A cysteine flanked by two prolines marks the binding site on this target, a bacterial universal stress protein. It sits in a loop leading into a strand, with a hydrophobic patch alongside and charged residues around the rim.

Target: MNLIKKILVPVDFSDYSKDALKYAVQFAKQFDAKLYIIYVIEPVIYPADFSMGQVAIPSLENDIKNRAEEEMDSLIKSYVDPSLETERIIKTGKPFVEIIETARDLDADIIIMATHGHTGVEHLLFGSTAEKVVRKAPCPVLTLRKPIKGFQFSAQNGQV

Starting design, an 85-residue minibinder: SNDDENNAEMELSAIPGGVELVVTLPLKEAMLEYKAAFEEKYGKVMKIEGRERDGDWELILRMKPYMIANAFLLVSEVHRRRLAR

The two are predicted to dock like this:
């Protein structure tokens, strides 16, 4: 009886999230599960005194979405086995809200995510996302702080 | 319900001779339910301990790497069982 068929992987294109994706690919292959890779675009918020500067926001949003789609395609080409059923998901909103809602909508069996994002300030932001996802997710959450060297699910000769 | 009482965080680490999976749960009774499930199914192939840490409850599972997939399956199974109540 396979109970893990839908794996959700949040990414922000950092090395940490790429490492989480690599582990998730191994899990998906072992379970013959579908991999869902989600990136959440955080909206750019302009202060109210920028009201006259409601500039071409739709064109900026389109550029951001197009870049996100290109980065996602590059990510999948680089890290995801072509034989694995995979779906990319791009959302706009608060990362933890969109991740949790997507996990609920998919009936995801597990969320696999990094606890860290890009170097610097983004480390704090993505860590806050992971904390909130863990508390509210509709399924177990595997958090990954560092890659485990030599990790393999099914090593016929890998007794460690 | 899917409130804070049923959340399950997992963290995987390499250790000498294998891997360690720590399942962190907010309630003692949840940790004990997971622990009992693991003892029944995998007590002969995993080292299994429960403890309190920082107001949460940790189930610590030490195993060979080939058992990781089985561990995740059982965590998922117990989690769904608890949500169905």

All structures and outcomes here are computed, and none is measured. The binder's first strand pairs with the target backbone at Val141 and Thr143, while its second helix covers target Phe27, Phe31 and Pro140. Each variant is built on and compared with the reference, meaning the best design so far.

## Variant 1: Arg80→Asn

Binder Arg80, on the second helix, forms salt bridges with target Asp107 and Asp109. As a result of the edit, much of the predicted affinity is lost. The binder no longer docks reliably, perhaps because a short, neutral amide cannot replace arginine against these acids.

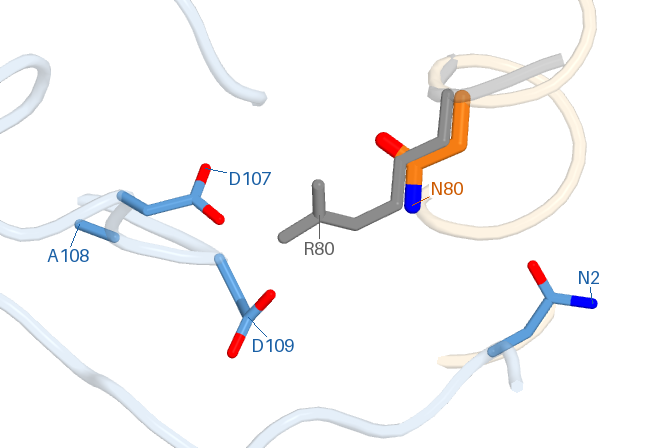
Arg80→Asn beside target Asp107 and Asp109, with the old side chain gray, the new one orange and target residues blue. Only one of the repeated predictions is pictured each time, with dashes for its possible hydrogen bonds; the description keeps to bonds found in a majority of the models.

## Variant 2: Met10→Phe

Binder Met10, on the first strand, lies against target Ile110 and Leu142 and makes backbone hydrogen bonds to Val141 and Thr143. Per the model, phenylalanine probably lowers affinity sharply. No dependable complex emerges, which suggests that a rigid ring fits poorly where flexible methionine sits.

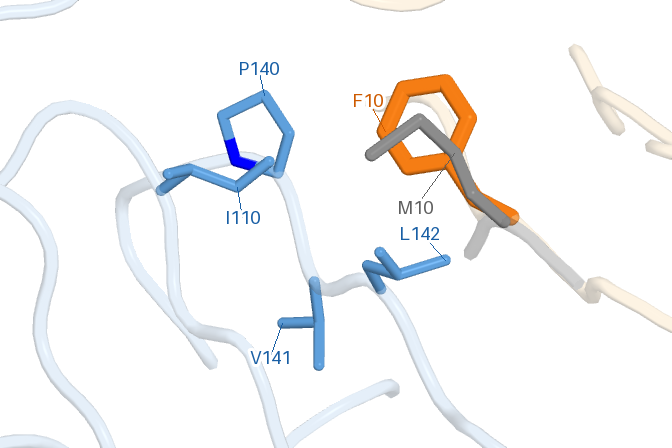
Met10→Phe near target Ile110, Val141 and Leu142.

## Variant 3: Ser76→Met

Binder Ser76, on the second helix, grazes target Ile4, Asp109 and Pro140. Methionine is predicted to make this a far looser binder than the reference. Its placement becomes uncertain, possibly because the gap is too narrow for a long side chain.

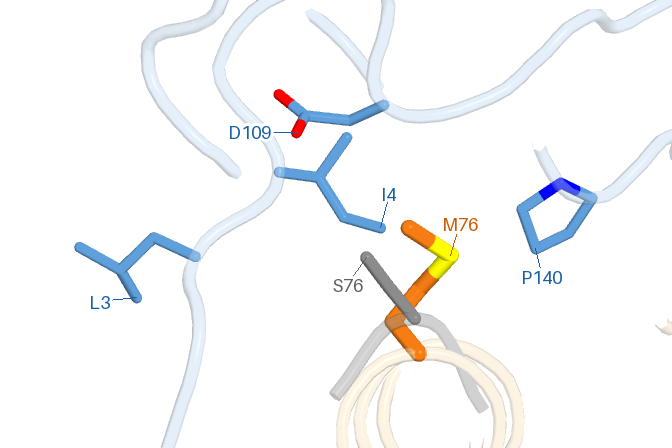
Ser76→Met among target Leu3, Ile4, Asp109 and Pro140.

## Variant 4: Glu77→Val

Binder Glu77, next along the helix, has no persistent contact with the target. The valine variant is expected to bind about as well as the reference and is not kept. Valine also stays clear of the target, which may explain why removing the charge matters little.

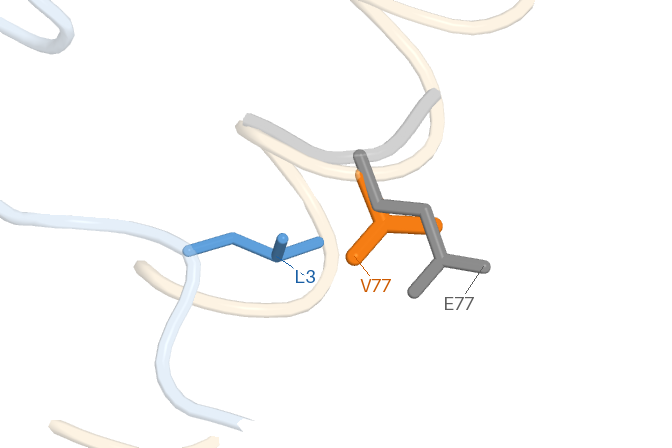
Glu77→Val near target Leu3.

## Variant 5: Gly17→Val

Binder Gly17 lies in a loop and does not steadily touch the target. With this edit, computed affinity falls steeply, and the bound arrangement is unresolved. Contacts do not explain this, though the loop may need a backbone shape that glycine adopts easily and valine resists.

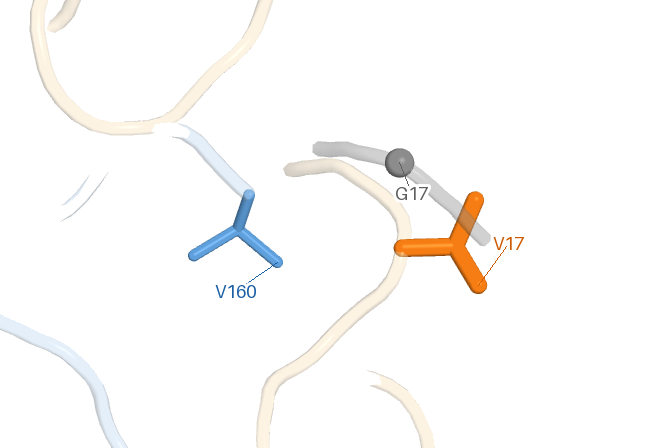
Gly17→Val, laid onto the reference pose, near target Val160.

## Variant 6: Ala14→Phe

Binder Ala14, on the first strand, only brushes target Ile148. The model indicates that phenylalanine probably lowers affinity a great deal. It finds no convincing fit, so the ring may crowd the target loop around Ile148.

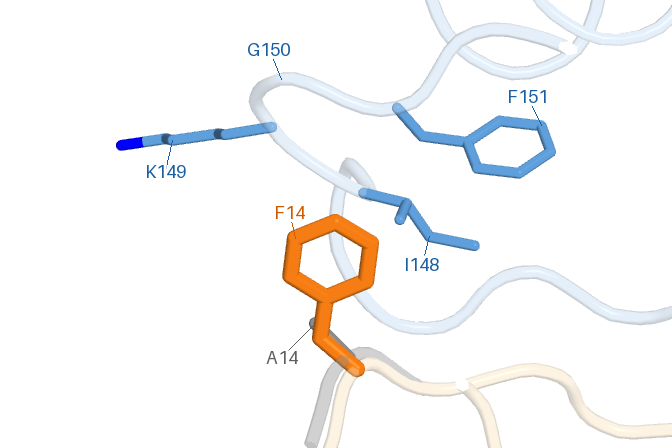
Ala14→Phe beside target Ile148, Lys149, Gly150 and Phe151.

## Variant 7: Arg80→Ala

This edit trims the binder arginine that pairs with target Asp107 and Asp109 down to a methyl group. The prediction is a looser binder than the reference. Alanine makes no lasting contact, and binder Asn7 also leaves target Arg135. The missing salt bridges are the likely cause.

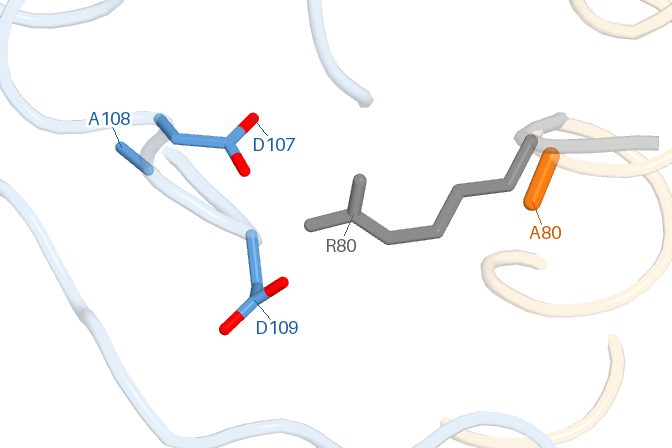
Arg80→Ala opposite target Asp107, Ala108 and Asp109.

## Variant 8: Leu12→Tyr

Binder Leu12, on the first strand, rests on target Ile148 and Phe151. The tyrosine variant is modelled as a much weaker binder, with no well-defined position on the target. Its larger ring and polar hydroxyl may be hard to bury in this hydrophobic recess.

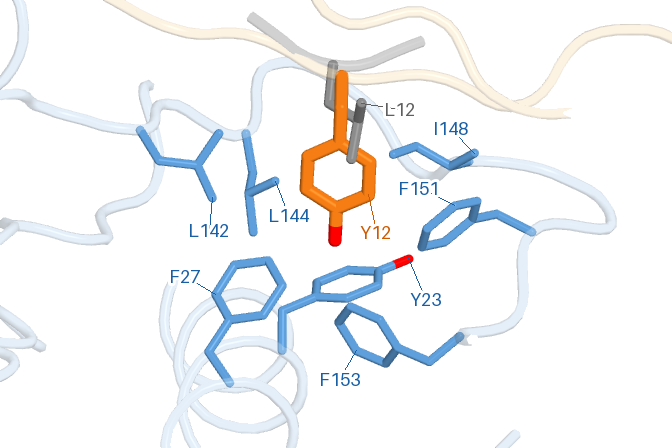
Leu12→Tyr among target Phe27, Leu144, Ile148 and Phe151.

## Variant 9: Met10→Ser

Serine replaces the binder methionine that reaches target Ile110 and Leu142. As a result, predicted affinity drops heavily, and the docking becomes unreliable. Serine offers the same backbone groups, so strand pairing apparently needs the support of hydrophobic packing.

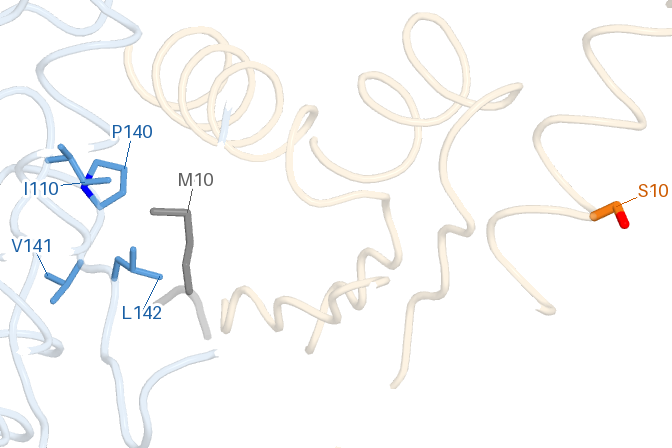
Met10→Ser, laid onto the reference pose, near target Ile110 and Leu142.

## Variant 10: Glu9→Ser

Binder Glu9, on the first strand, touches target Val134 and Thr143 and hydrogen-bonds to the latter. Per the model, serine probably boosts affinity, and this variant becomes the reference. Ser9 retains only the Val134 contact, so contacts alone do not explain the gain. It may avoid the cost of partly burying a charge.

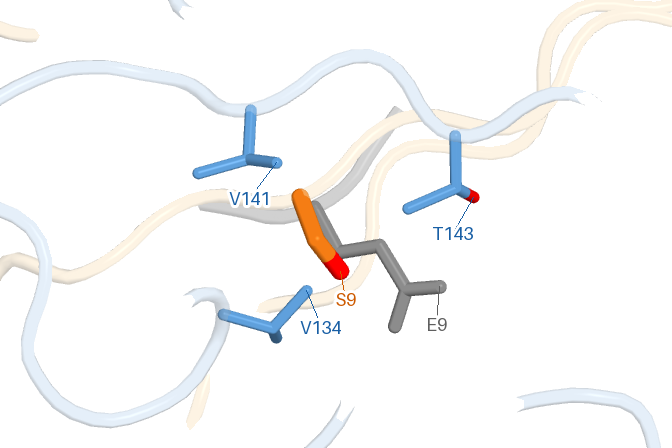
Glu9→Ser beside target Val134, Val141 and Thr143.

## Variant 11: Arg80→Gln

In the new reference, binder Arg80 leans on target Asn2 and forms a salt bridge with Asp109. Glutamine is expected to make binding far looser. It keeps the Asn2 contact but loses the bridge, and binder Asp3 and Asp4 lose theirs to target Arg104 and Lys136. Positive charge seems to matter here, although the contacts leave it unclear why both amides fare worse than alanine.

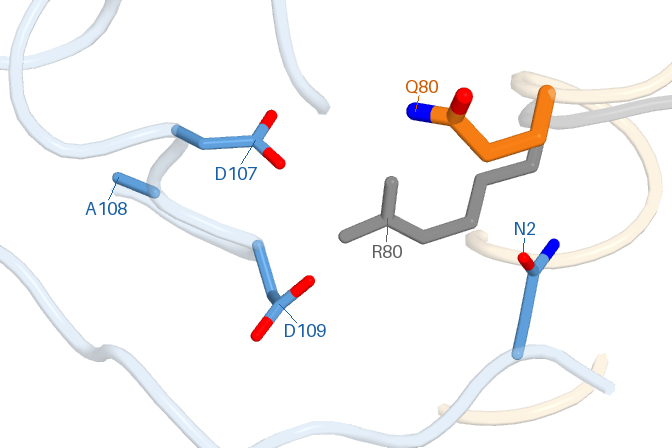
Arg80→Gln near target Asn2, Asp107 and Asp109.

## Variant 12: Asp3→Glu

Binder Asp3, in the opening loop, forms a salt bridge with target Arg104. The glutamate variant is a stronger binder in the prediction and becomes the reference. Glu3 keeps the bridge and also meets target Pro138, although binder Asp4 loses its packing against target Lys136. The extra methylene plausibly supplies the reach.

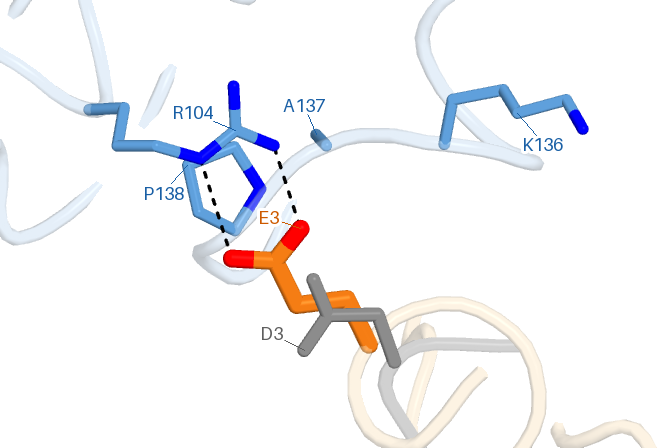
Asp3→Glu with target Arg104, Lys136 and Pro138.

## Variant 13: Ala8→Val

Binder Ala8, on the first strand, bonds backbone to backbone with target Val141. With valine, computed affinity is essentially neither gained nor lost, and alanine stays. Val8 preserves the bond and adds contact with target Pro140, suggesting that the backbone does most of the work here.

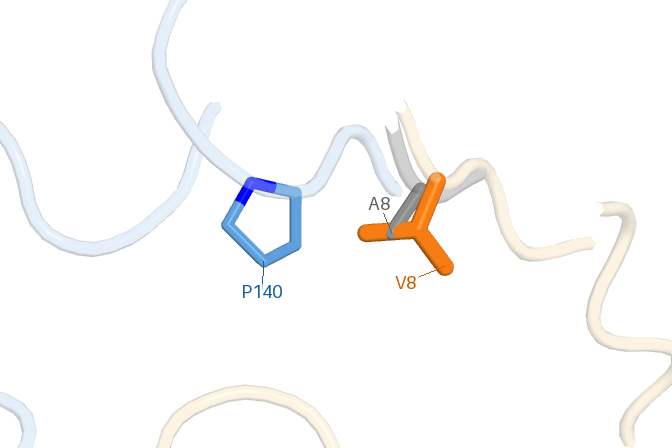
Ala8→Val next to target Pro140.

## Variant 14: Met67→Leu

Binder Met67, on the second helix, makes no sustained target contact. According to the model, leucine probably leaves affinity about unchanged, so the reference stands. Leu67 also stays off the target. Binder Asp4 gains packing against target Lys136, and binder Leu12 against target Tyr23, without evident benefit.

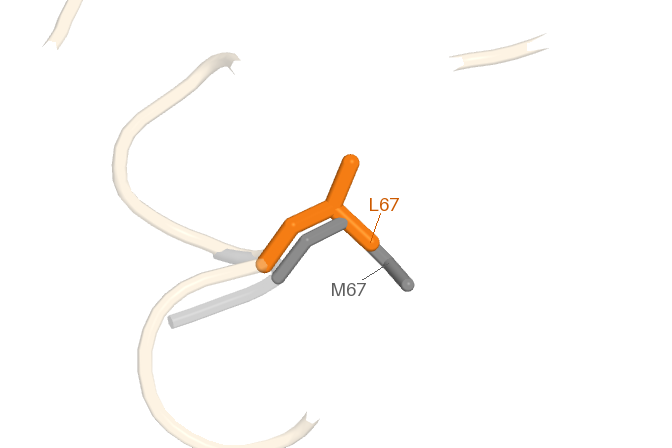
Met67→Leu, with no target residue close enough to draw.

## Variant 15: Met10→Val

Binder Met10 still sits against target Ile110 and Leu142, within the paired strand. Valine is predicted to give a much looser binder, and no trustworthy complex results. Taken with phenylalanine and serine, this suggests that the position needs length and flexibility as well as hydrophobicity.

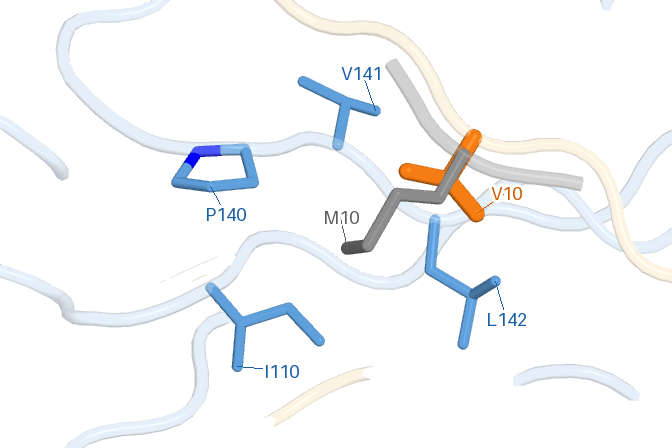
Met10→Val near target Ile110, Pro140 and Leu142.

## Variant 16: Phe72→Leu

Binder Phe72, on the second helix, presses against target Phe27 and Leu142. The leucine variant is modelled as a stronger binder and becomes the reference. Leu72 keeps those partners and adds target Phe31 and Ile110, while binder Leu12 reaches target Leu144. The smaller side chain may let the helix settle more snugly.

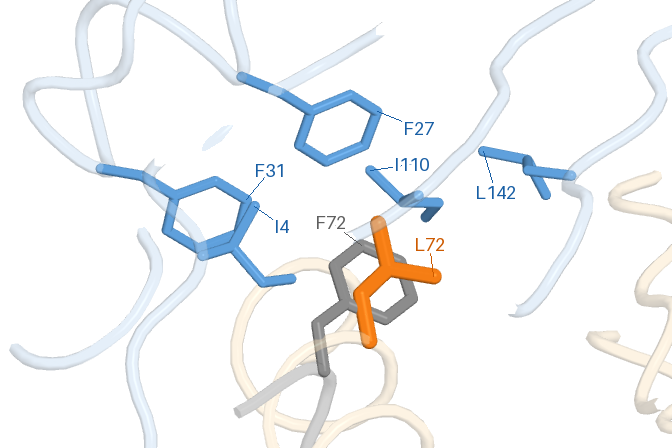
Phe72→Leu among target Phe27, Phe31, Ile110 and Leu142.

## Variant 17: Ala69→Tyr

Binder Ala69, on the same helix, touches target Phe31. The edit brings no clear gain or loss in predicted affinity and is not carried forward. Tyr69 spreads across target Phe27, Gln30, Phe31, Phe153 and Ser154, hydrogen-bonding to the backbone of Phe153 and Ser154. Binder Ile68 meanwhile parts from target Phe151, which may offset the additions.

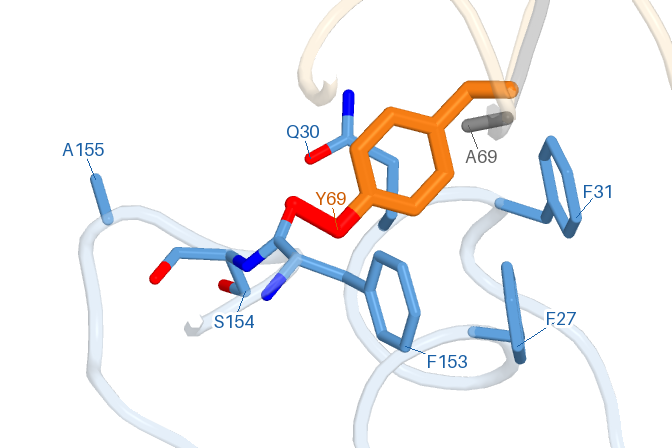
Ala69→Tyr among target Phe27, Gln30, Phe31, Phe153 and Ser154.

## What the predictions favor

The best design is variant 16, which carries Glu9→Ser, Asp3→Glu and Phe72→Leu. It is predicted to bind far better than the start, with a confidently modelled interface.

Final design: SNEDENNASMELSAIPGGVELVVTLPLKEAMLEYKAAFEEKYGKVMKIEGRERDGDWELILRMKPYMIANALLLVSEVHRRRLAR

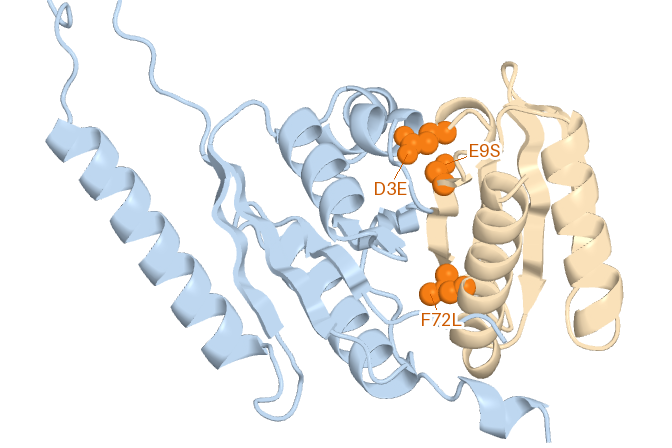
The final complex, with the target pale blue, the binder pale orange and the side chains that differ from the start as orange spheres.

The predictions favor a binder strand that pairs with target Val141 and Thr143 through positions 8 and 10. Along that strand they prefer serine to glutamate at 9, long and flexible methionine at 10, leucine at 12 and small alanine at 14. On the binder helix, leucine suits position 72 better than phenylalanine, joining Ile68 and Leu73 over the target's hydrophobic patch.

At the rim, the favored design matches charges. Binder Arg80 meets target Asp107 and Asp109, and binder Glu3 meets target Arg104. Binder Asp4, Glu11 and Asp56 pair with target Lys136, Arg145 and Arg135 respectively, though no edit tests them directly.

In the binder, the predictions argue against neutral residues at 80, aromatic rings at 10, 12 or 14, short side chains at 10, methionine for Ser76 and valine for Gly17. Positions 8, 67, 69 and 77 tolerate the edits tried, but even where those edits add contacts, they bring no clear gain in predicted affinity.